# A minibinder against a Hymenobacter immunity protein 52 domain

The starting design is a 63-residue minibinder with one strand and two helices, modelled against an immunity protein 52 domain-containing protein from Hymenobacter.

Starting design: MRIILDKPPSSGVERDREVLKVQVRFAIRVADNGETVSEAEERAYLRALREAFREVERRARRR

Target: MHTIQFLGAYWYNRPQTLTQCVQQLAAFLVALQQHNAQLYGNWFEKAPSKQAALLKPVQLDYSSVLQVFPKNAGEASLPETSFRVGLWNGARKEQEAIQLSVALGSRETKYFPNNCLIRLRESIAAQAFYAEKANIAELEHLLRRAWQPEWLVLQ

Here is the predicted structure of the unmutated complex.
Amino acid sequence: MHTIQFLGAYWYNRPQTLTQCVQQLAAFLVALQQHNAQLYGNWFEKAPSKQAALLKPVQLDYSSVLQVFPKNAGEASLPETSFRVGLWNGARKEQEAIQLSVALGSRETKYFPNNCLIRLRESIAAQAFYAEKANIAELEHLLRRAWQPEWLVLQ
Amino acid sequence: MRIILDKPPSSGVERDREVLKVQVRFAIRVADNGETVSEAEERAYLRALREAFREVERRARRR
Repeated sequence: MHTIQFLGAYWYNRPQTLTQCVQQLAAFLVALQQHNAQLYGNWFEKAPSKQAALLKPVQLDYSSVLQVFPKNAGEASLPETSFRVGLWNGARKEQEAIQLSVALGSRETKYFPNNCLIRLRESIAAQAFYAEKANIAELEHLLRRAWQPEWLVLQ
Repeated sequence: MRIILDKPPSSGVERDREVLKVQVRFAIRVADNGETVSEAEERAYLRALREAFREVERRARRR
């Protein structure tokens, strides 16, 4: 079965305010949920344990998404500084977990400091959904619309 | 691994492509190990990334 296990959108420096980053992430989470609610409809903050993480469900409104951003991430004054967020879908088996991470708003001119990464792993539901290539193409489209990346990576 | 450039090619595109391959491989390894952010793990990742960047640059200069 030819299924993707990872997608990454990467871009060069793009200074952004916290407000802009929150708006972009919230819109992307809504688009992901509309794309597939089974895979992307329930997000949780990461925590030291799965039990603690399941107590931190993330709603998709601006205020709720703002809460997942680091509290001291305000205005980034250093070039390498970015707003980093990690979310997961709450799957009990680690190999079936879907992870989403973003690094946003960095002015760093070295490396690719800004990105949006989706780790699908061996999720049975994701394998079934992305066996249809049109669904992969739609996910690529959503990444492009949300982030306007310089590079896309699929594996 | 498929890597797609979504802008017109510019100088340094092939170097950037090779560097991105390294970044992606490490990102997947970190995610699969189940720990996303400890200070020690982040520093090790960044160190490995910097070393990989230098190796890519070194190989490019030999051409």

The binder's strand pairs with a target strand, with backbone hydrogen bonds running from binder R2, I4 and D6 to target L154, L152 and E150. Binder helix 1 lies across target F6, Y10, F112, W151 and V153, and its D32 forms salt bridges with target R119 and R121.

All structures and outcomes here come from computational prediction, not from measurement. Each trial mutates the best design so far, called the reference, and is compared with it. Mutated positions always belong to the binder.

## The paired strand and the loops

Trial 1 combines M1→Y and L5→I. M1 rests against target V153 and Q155, and L5 against target W151. This binder is predicted to underperform the reference by a wide margin. It has no reliable pose, so contacts cannot show which mutation is responsible.

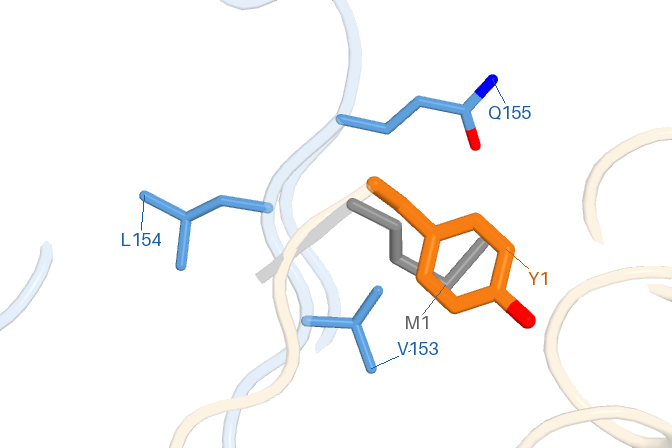
M1→Y near target V153, L154 and Q155, with the old side chain gray, the new one orange and target residues blue. These views use one predicted model apiece and draw its polar contacts as dashes; some don't hold up in repeat predictions, and the text doesn't count them.

Trial 2 makes I4→R and D16→L. I4 pairs through its backbone with target L152, while D16 hydrogen-bonds to target Y12 and touches F112 and W151. Affinity is estimated to be far lower than that of the reference. The binder cannot be placed with confidence. Leucine cannot make the side-chain bond to Y12, which may contribute.

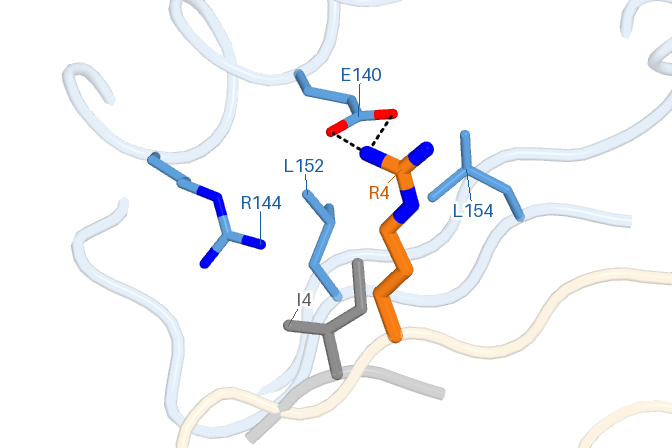
I4→R beside target E140, R144, L152 and L154.

Trial 3 introduces S11→E and E35→G, at loop positions with no steady target contact. With these swapped in, the design is predicted to be a stronger binder, and it becomes the reference. E11 remains uninvolved, while G35 grazes target R84, V85, G86 and S101. The pose shifts: binder K7 trades its salt bridge with target E150 for hydrogen bonds to the Q148 and E150 backbones, despite approaching the like-charged target R14. Glycine's flexibility may let the binder resettle, though neither mutation is tested alone.

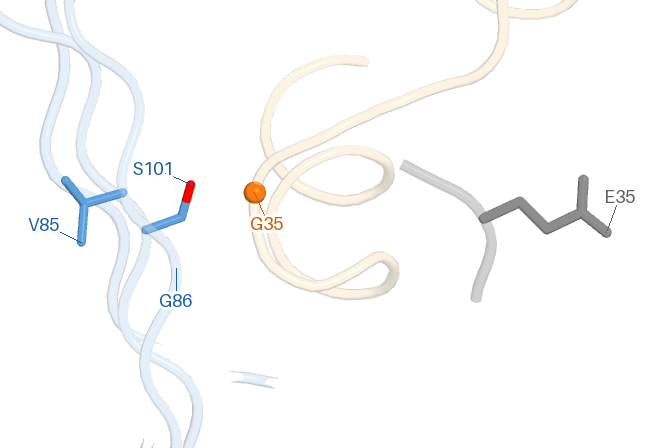
E35→G near target V85, G86 and S101, with the old binder laid onto the new pose.

## The helices and their surroundings

Trial 4 pairs A27→I with A31→S. In helix 1, A27 sits against target Y10, and A31 brushes target Q99, S101, L117 and R119. What the pair does to predicted binding is reduce it. I27 keeps Y10 and adds target P113 and N115, and the S31 backbone bonds to target K46, but binder V24 loses target W151. The added bulk may unseat the helix.

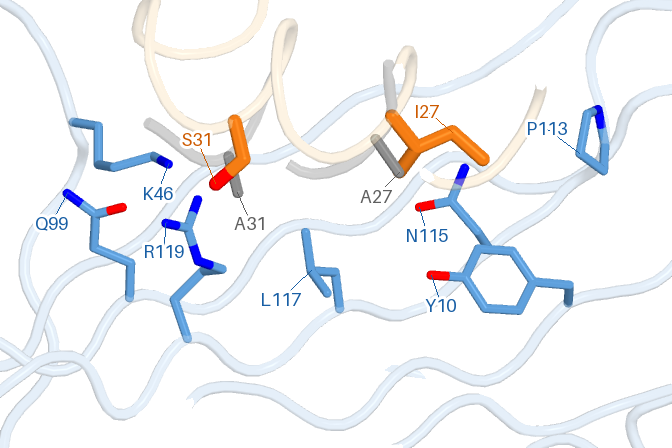
A27→I and A31→S among target Y10, K46, P113, N115 and R119.

Trial 5 tests E14→A and L46→A. E14 makes only glancing contact with target Y12, whereas L46, in helix 2, packs against target Y111 and F112. The computed effect on binding is strongly detrimental, and no dependable pose emerges. Removing leucine's nonpolar surface from these aromatic rings is a plausible cause, although E14→A may share in it.

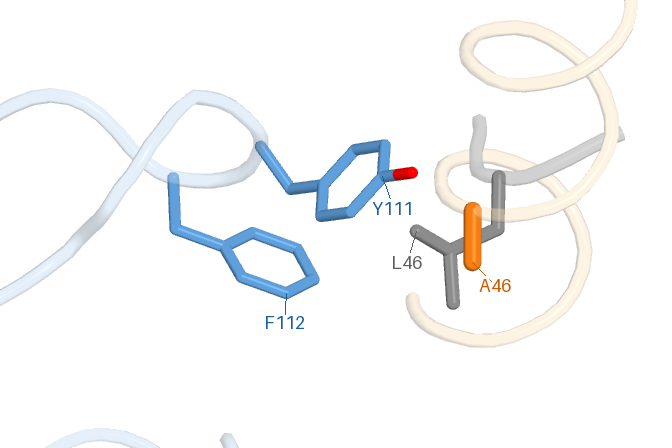
L46→A beside target Y111 and F112.

Trial 6 enlarges two side chains with F26→W and L46→F. Both original residues touch target F112, and L46 also touches target Y111. Predicted affinity for the target worsens sharply. The new rings keep the same partners, and binder V13 loses target T109, which hardly explains so large a drop. Crowding between the helices is one possibility.

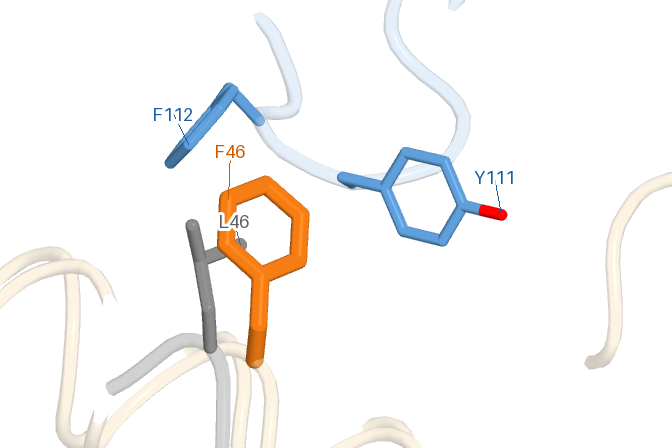
L46→F beside target Y111 and F112.

Trial 7 makes G35→F and E42→A. G35 skims target R84 to G86 and S101, and E42 leans on target F112. This binder is expected to underperform the reference. F35 finds target K46, K50, W88 and E94, while A42 only grazes target R84. The pose shifts, and binder K7 loses its bonds to the target backbone, suggesting that the new packing does not repay what is given up.

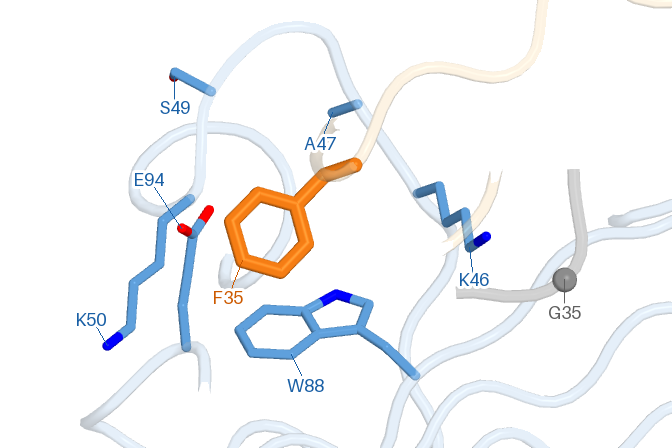
G35→F near target K46, K50, W88 and E94, with the old binder laid onto the new pose.

Trial 8 combines L5→F and A31→P. L5 lies against target W151, and A31 lightly contacts the target sheet around L117 and R119. The estimated affinity is far below that of the reference. In a shifted pose, F5 touches target E150 and W151, P31 has no steady partner, and binder K7 again loses its backbone pairing. Proline lacks the amide hydrogen used in helical bonding and may distort helix 1.

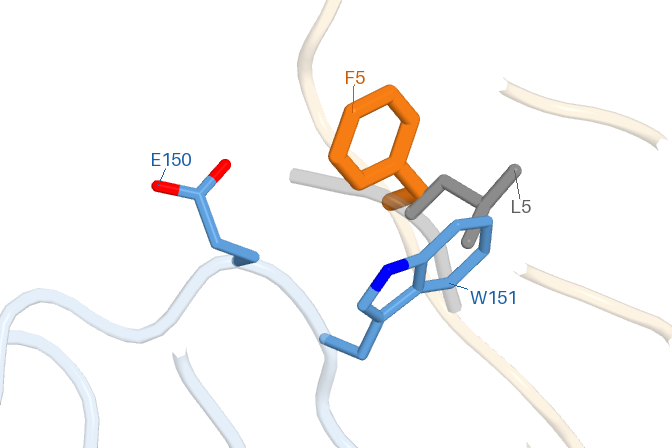
L5→F beside target E150 and W151.

Trial 9 introduces A27→T and D32→K. A27 contacts target Y10, and D32 forms salt bridges with target R119 and R121. After the swap, the design is predicted to bind much like the reference, which is retained. T27 hydrogen-bonds to Y10 and touches target N115, while K32 lies against R119 despite their like charges. Either the new bond offsets the lost salt bridges, or those bridges may contribute little.

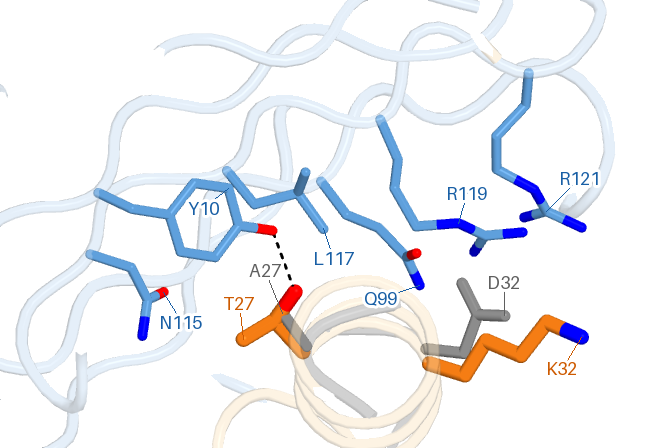
D32→K and A27→T near target Y10, N115, R119 and R121.

Trial 10 tests A27→K and V37→Q. A27 rests on target Y10, and V37 just reaches target R84. What this variant does to modelled binding is greatly reduce it. The pose shifts, K27 touches target L117 close to the positive R84, and Q37 makes no lasting contact. Binder K7 loses its bonds to the target backbone. Charge repulsion at position 27 may drive the displacement.

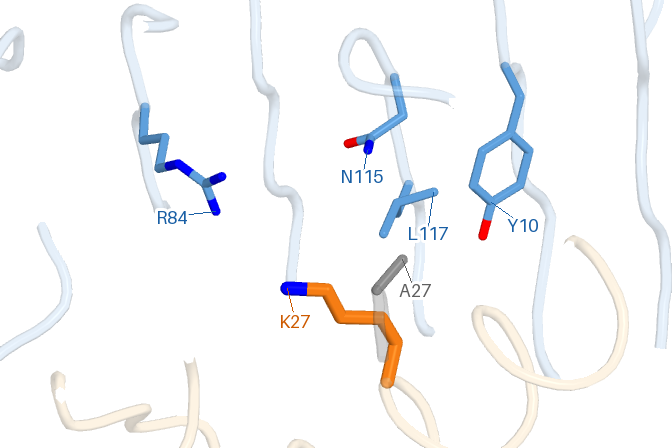
A27→K among target Y10, R84, N115 and L117.

Trial 11 makes Q23→K and E42→G. Q23 hydrogen-bonds to target Y12 and the K110 backbone and touches P113, while E42 contacts target F112. The predicted effect on binding is highly unfavorable. K23 retains only the Y12 bond, and G42 disengages. Both mutations probably loosen the hold on this target loop, and glycine may also destabilize helix 2.

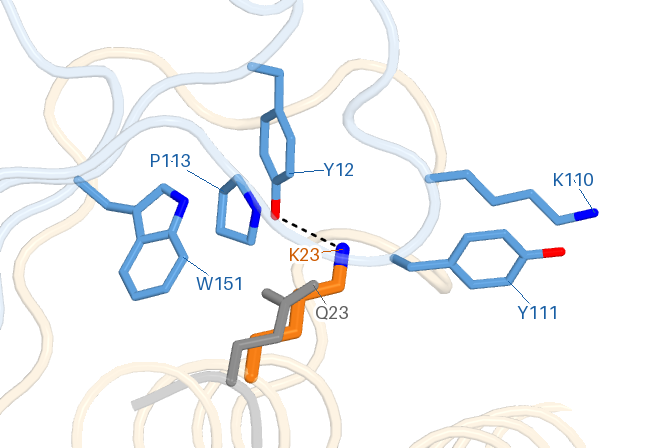
Q23→K near target Y12, K110, Y111 and P113.

## The sheet edge and the aromatic patches

Trial 12 pairs I3→R with V13→A. I3 packs against target W151, and V13 against target Y12 and T109. Computed affinity for the target falls steeply, and the pose is too uncertain to interpret. A charge replacing a nonpolar partner of W151 could be costly, as could the smaller loop side chain.

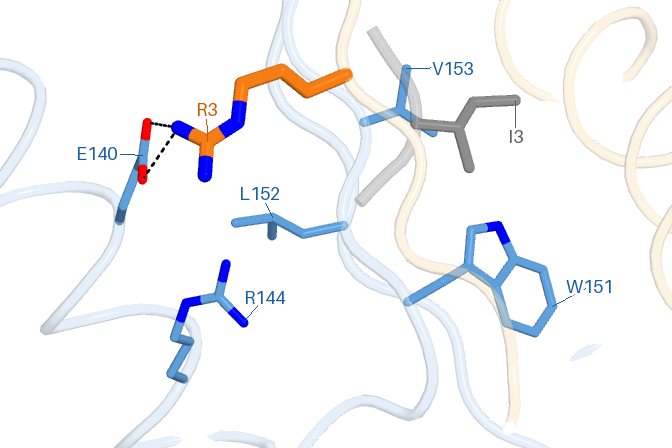
I3→R near target W151, L152 and V153.

Trial 13 combines I4→V and A27→R. The I4 backbone bonds to target L152, and A27 faces target Y10. This binder is predicted to fall far short of the reference, with no trustworthy pose. Valine generally suits a strand, so suspicion falls on the large, positive arginine near target R84. That would echo trial 10, though the mutation is not isolated.

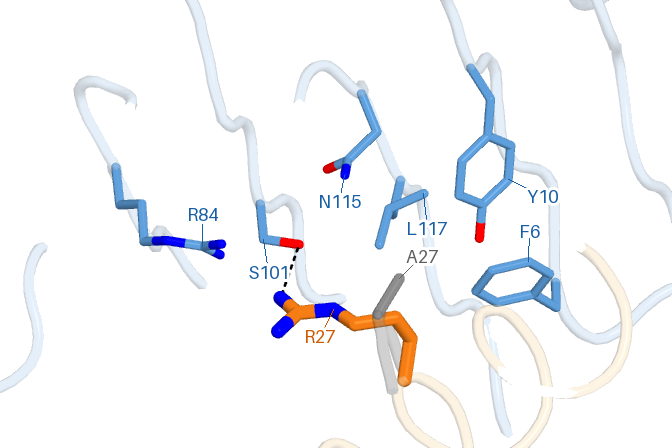
A27→R among target F6, Y10, R84 and L117.

Trial 14 introduces Y45→N and F53→L in helix 2. Y45 bonds to the backbone of target Y111 and packs against Y111 and F112, while F53 covers target K110 and Y111. Affinity is estimated to be lower than that of the reference. N45 has no steady contact, L53 only skims its partners, and binder K7 loses its bonds to the target backbone. The smaller side chains probably cover the aromatic loop less well.

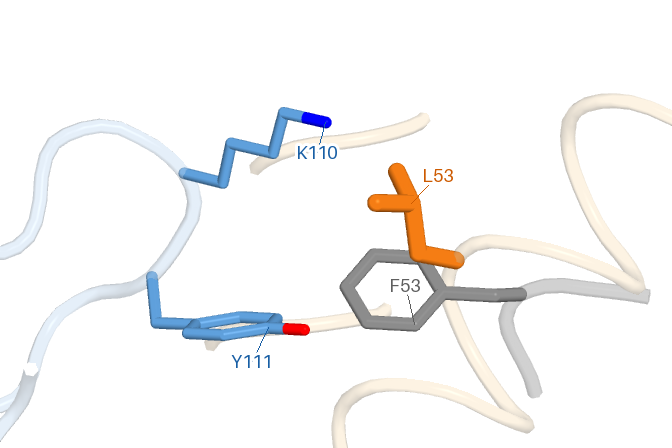
F53→L beside target K110 and Y111.

Trial 15 tests R15→A and A31→T. R15 forms a salt bridge with target E150 and touches W151, while A31 grazes target Q99, S101, L117 and R119. With both swapped in, the design is expected to be a much weaker binder. No reliable pose is available, so lost arginine contacts and crowding by the branched threonine remain conjectures.

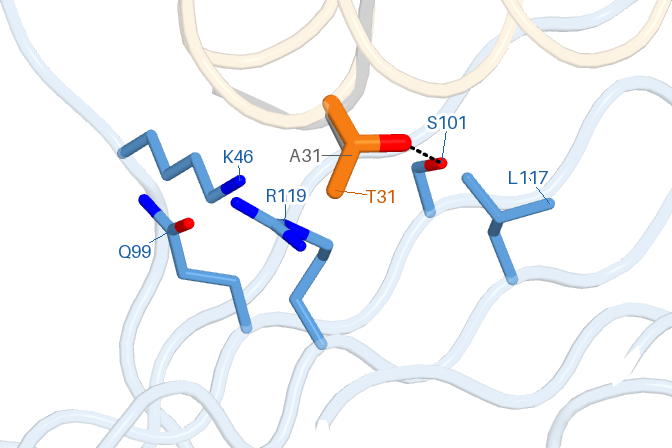
A31→T near target Q99, S101, L117 and R119.

Trial 16 makes V13→L and Q23→R. V13 touches target Y12 and T109, and Q23 bonds to target Y12 and the K110 backbone while resting on P113. What the pair does to predicted binding is cut it sharply. L13 loses steady contact, and R23 keeps the hydrogen bonds but not the P113 packing. This suggests that side-chain fit or charge matters here beyond hydrogen bonding.

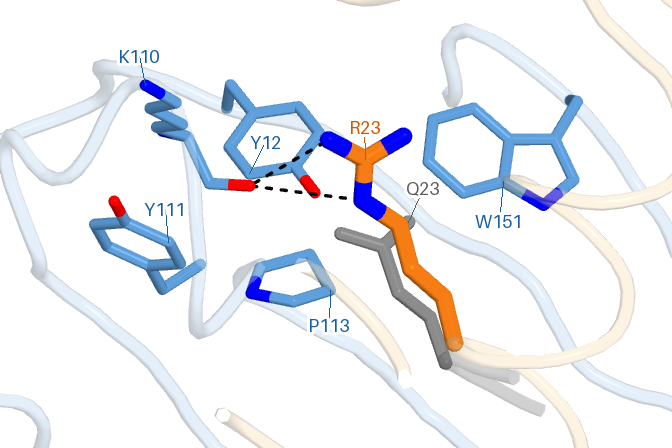
Q23→R near target Y12, K110, Y111 and P113.

Trial 17 combines I4→W and D6→Q. The original residues pair through their backbones with target L152 and E150, and D6 also forms a salt bridge with target R144. The modelled effect on binding is detrimental. The pairing survives, W4 packs against target E140, L152 and L154, and Q6 against target P149, E150 and W151. Losing the R144 salt bridge may outweigh this added surface.

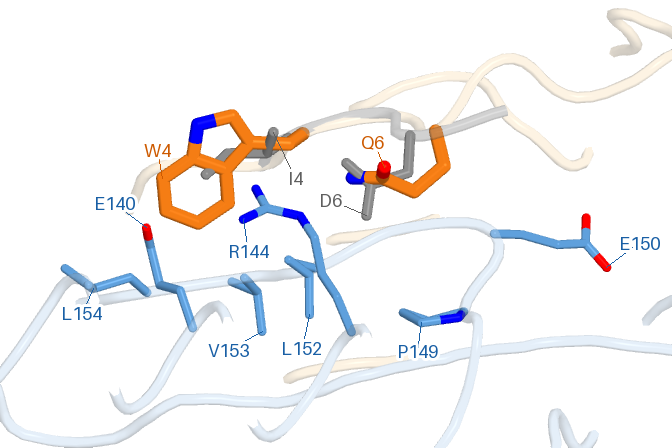
D6→Q and I4→W along target E140, R144, E150, L152 and L154.

Trial 18 pairs V24→R with Y45→F. V24 nestles among target F6, Y10, W151 and V153, while Y45 touches target Y111 and F112 and bonds to the Y111 backbone. Predicted affinity worsens greatly, and the binder's placement is uncertain. Burying a charge in a hydrophobic patch is a likely cause, although removing the tyrosine hydroxyl may add to it.

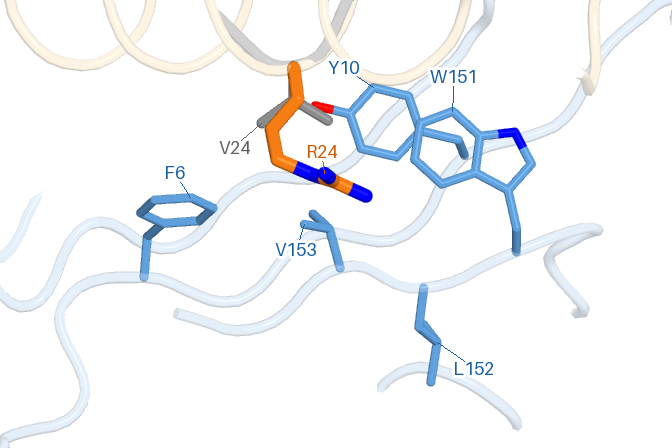
V24→R among target F6, Y10, W151 and V153, with the variant laid onto the earlier design's pose.

Trial 19 introduces L5→F and E42→R. L5 contacts target W151, and E42 contacts target F112. This binder is predicted to outperform the reference by a wide margin, and it replaces it. F5 and R42 keep the same partners, while binder R15 loses its salt bridge with target E150 and binder A27 loses target Y10, so the contacts do not explain the gain. Phenylalanine may fit the tryptophan better, and arginine can interact favorably with an aromatic ring, but neither is isolated. The result does point to proline as the likelier problem in trial 8.

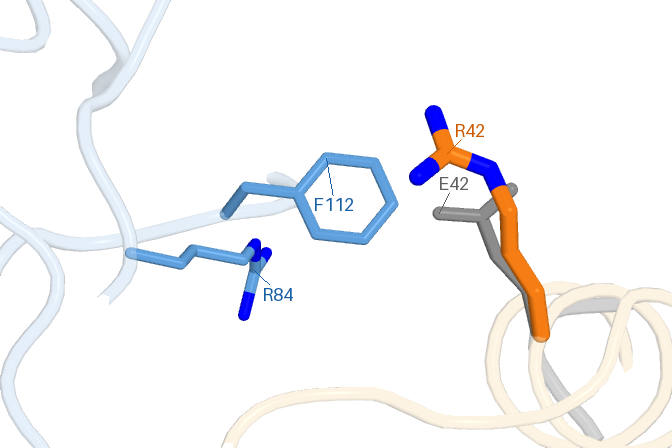
E42→R near target R84 and F112.

## The whole interface

The best design is that of trial 19, which carries L5→F, S11→E, E35→G and E42→R. It is predicted to bind far better than the starting design, with a confidently modelled interface.

Final design: MRIIFDKPPSEGVERDREVLKVQVRFAIRVADNGGTVSEAERRAYLRALREAFREVERRARRR

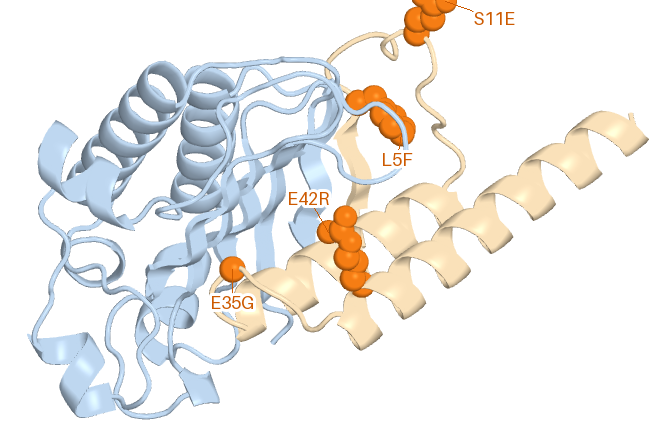
The final complex, with the target pale blue, the binder pale orange and side chains that differ from the start as orange spheres.

Because mutations come in pairs, preferences at single positions are inferences. Along the target's sheet edge, the predictions favor backbone pairing through binder positions 2, 4, 6 and 7, nonpolar side chains such as I3 and F5 against target W151, and an aspartate at position 6 facing target R144.

In helix 1, they favor glutamine at 23 to link target Y12 and K110, a compact hydrophobic residue at 24, and small residues at 27 and 31. Binder L20 and I28 extend the nonpolar face, while D32 appears replaceable, at least alongside T27. Around target Y111 and F112, they favor a close-fitting cover of binder F26, Y45, L46, L49 and F53, with a long side chain at 42, which is arginine in the best design. In the loops, valine at 13 and glycine at 35 fare best.

The predictions disfavor positive charge at binder positions 3, 23, 24 and 27, proline in helix 1, shrinking the side chains on the target's aromatic loop or enlarging positions 26 and 46 together, and added bulk that gains new contacts at the expense of the strand pairing.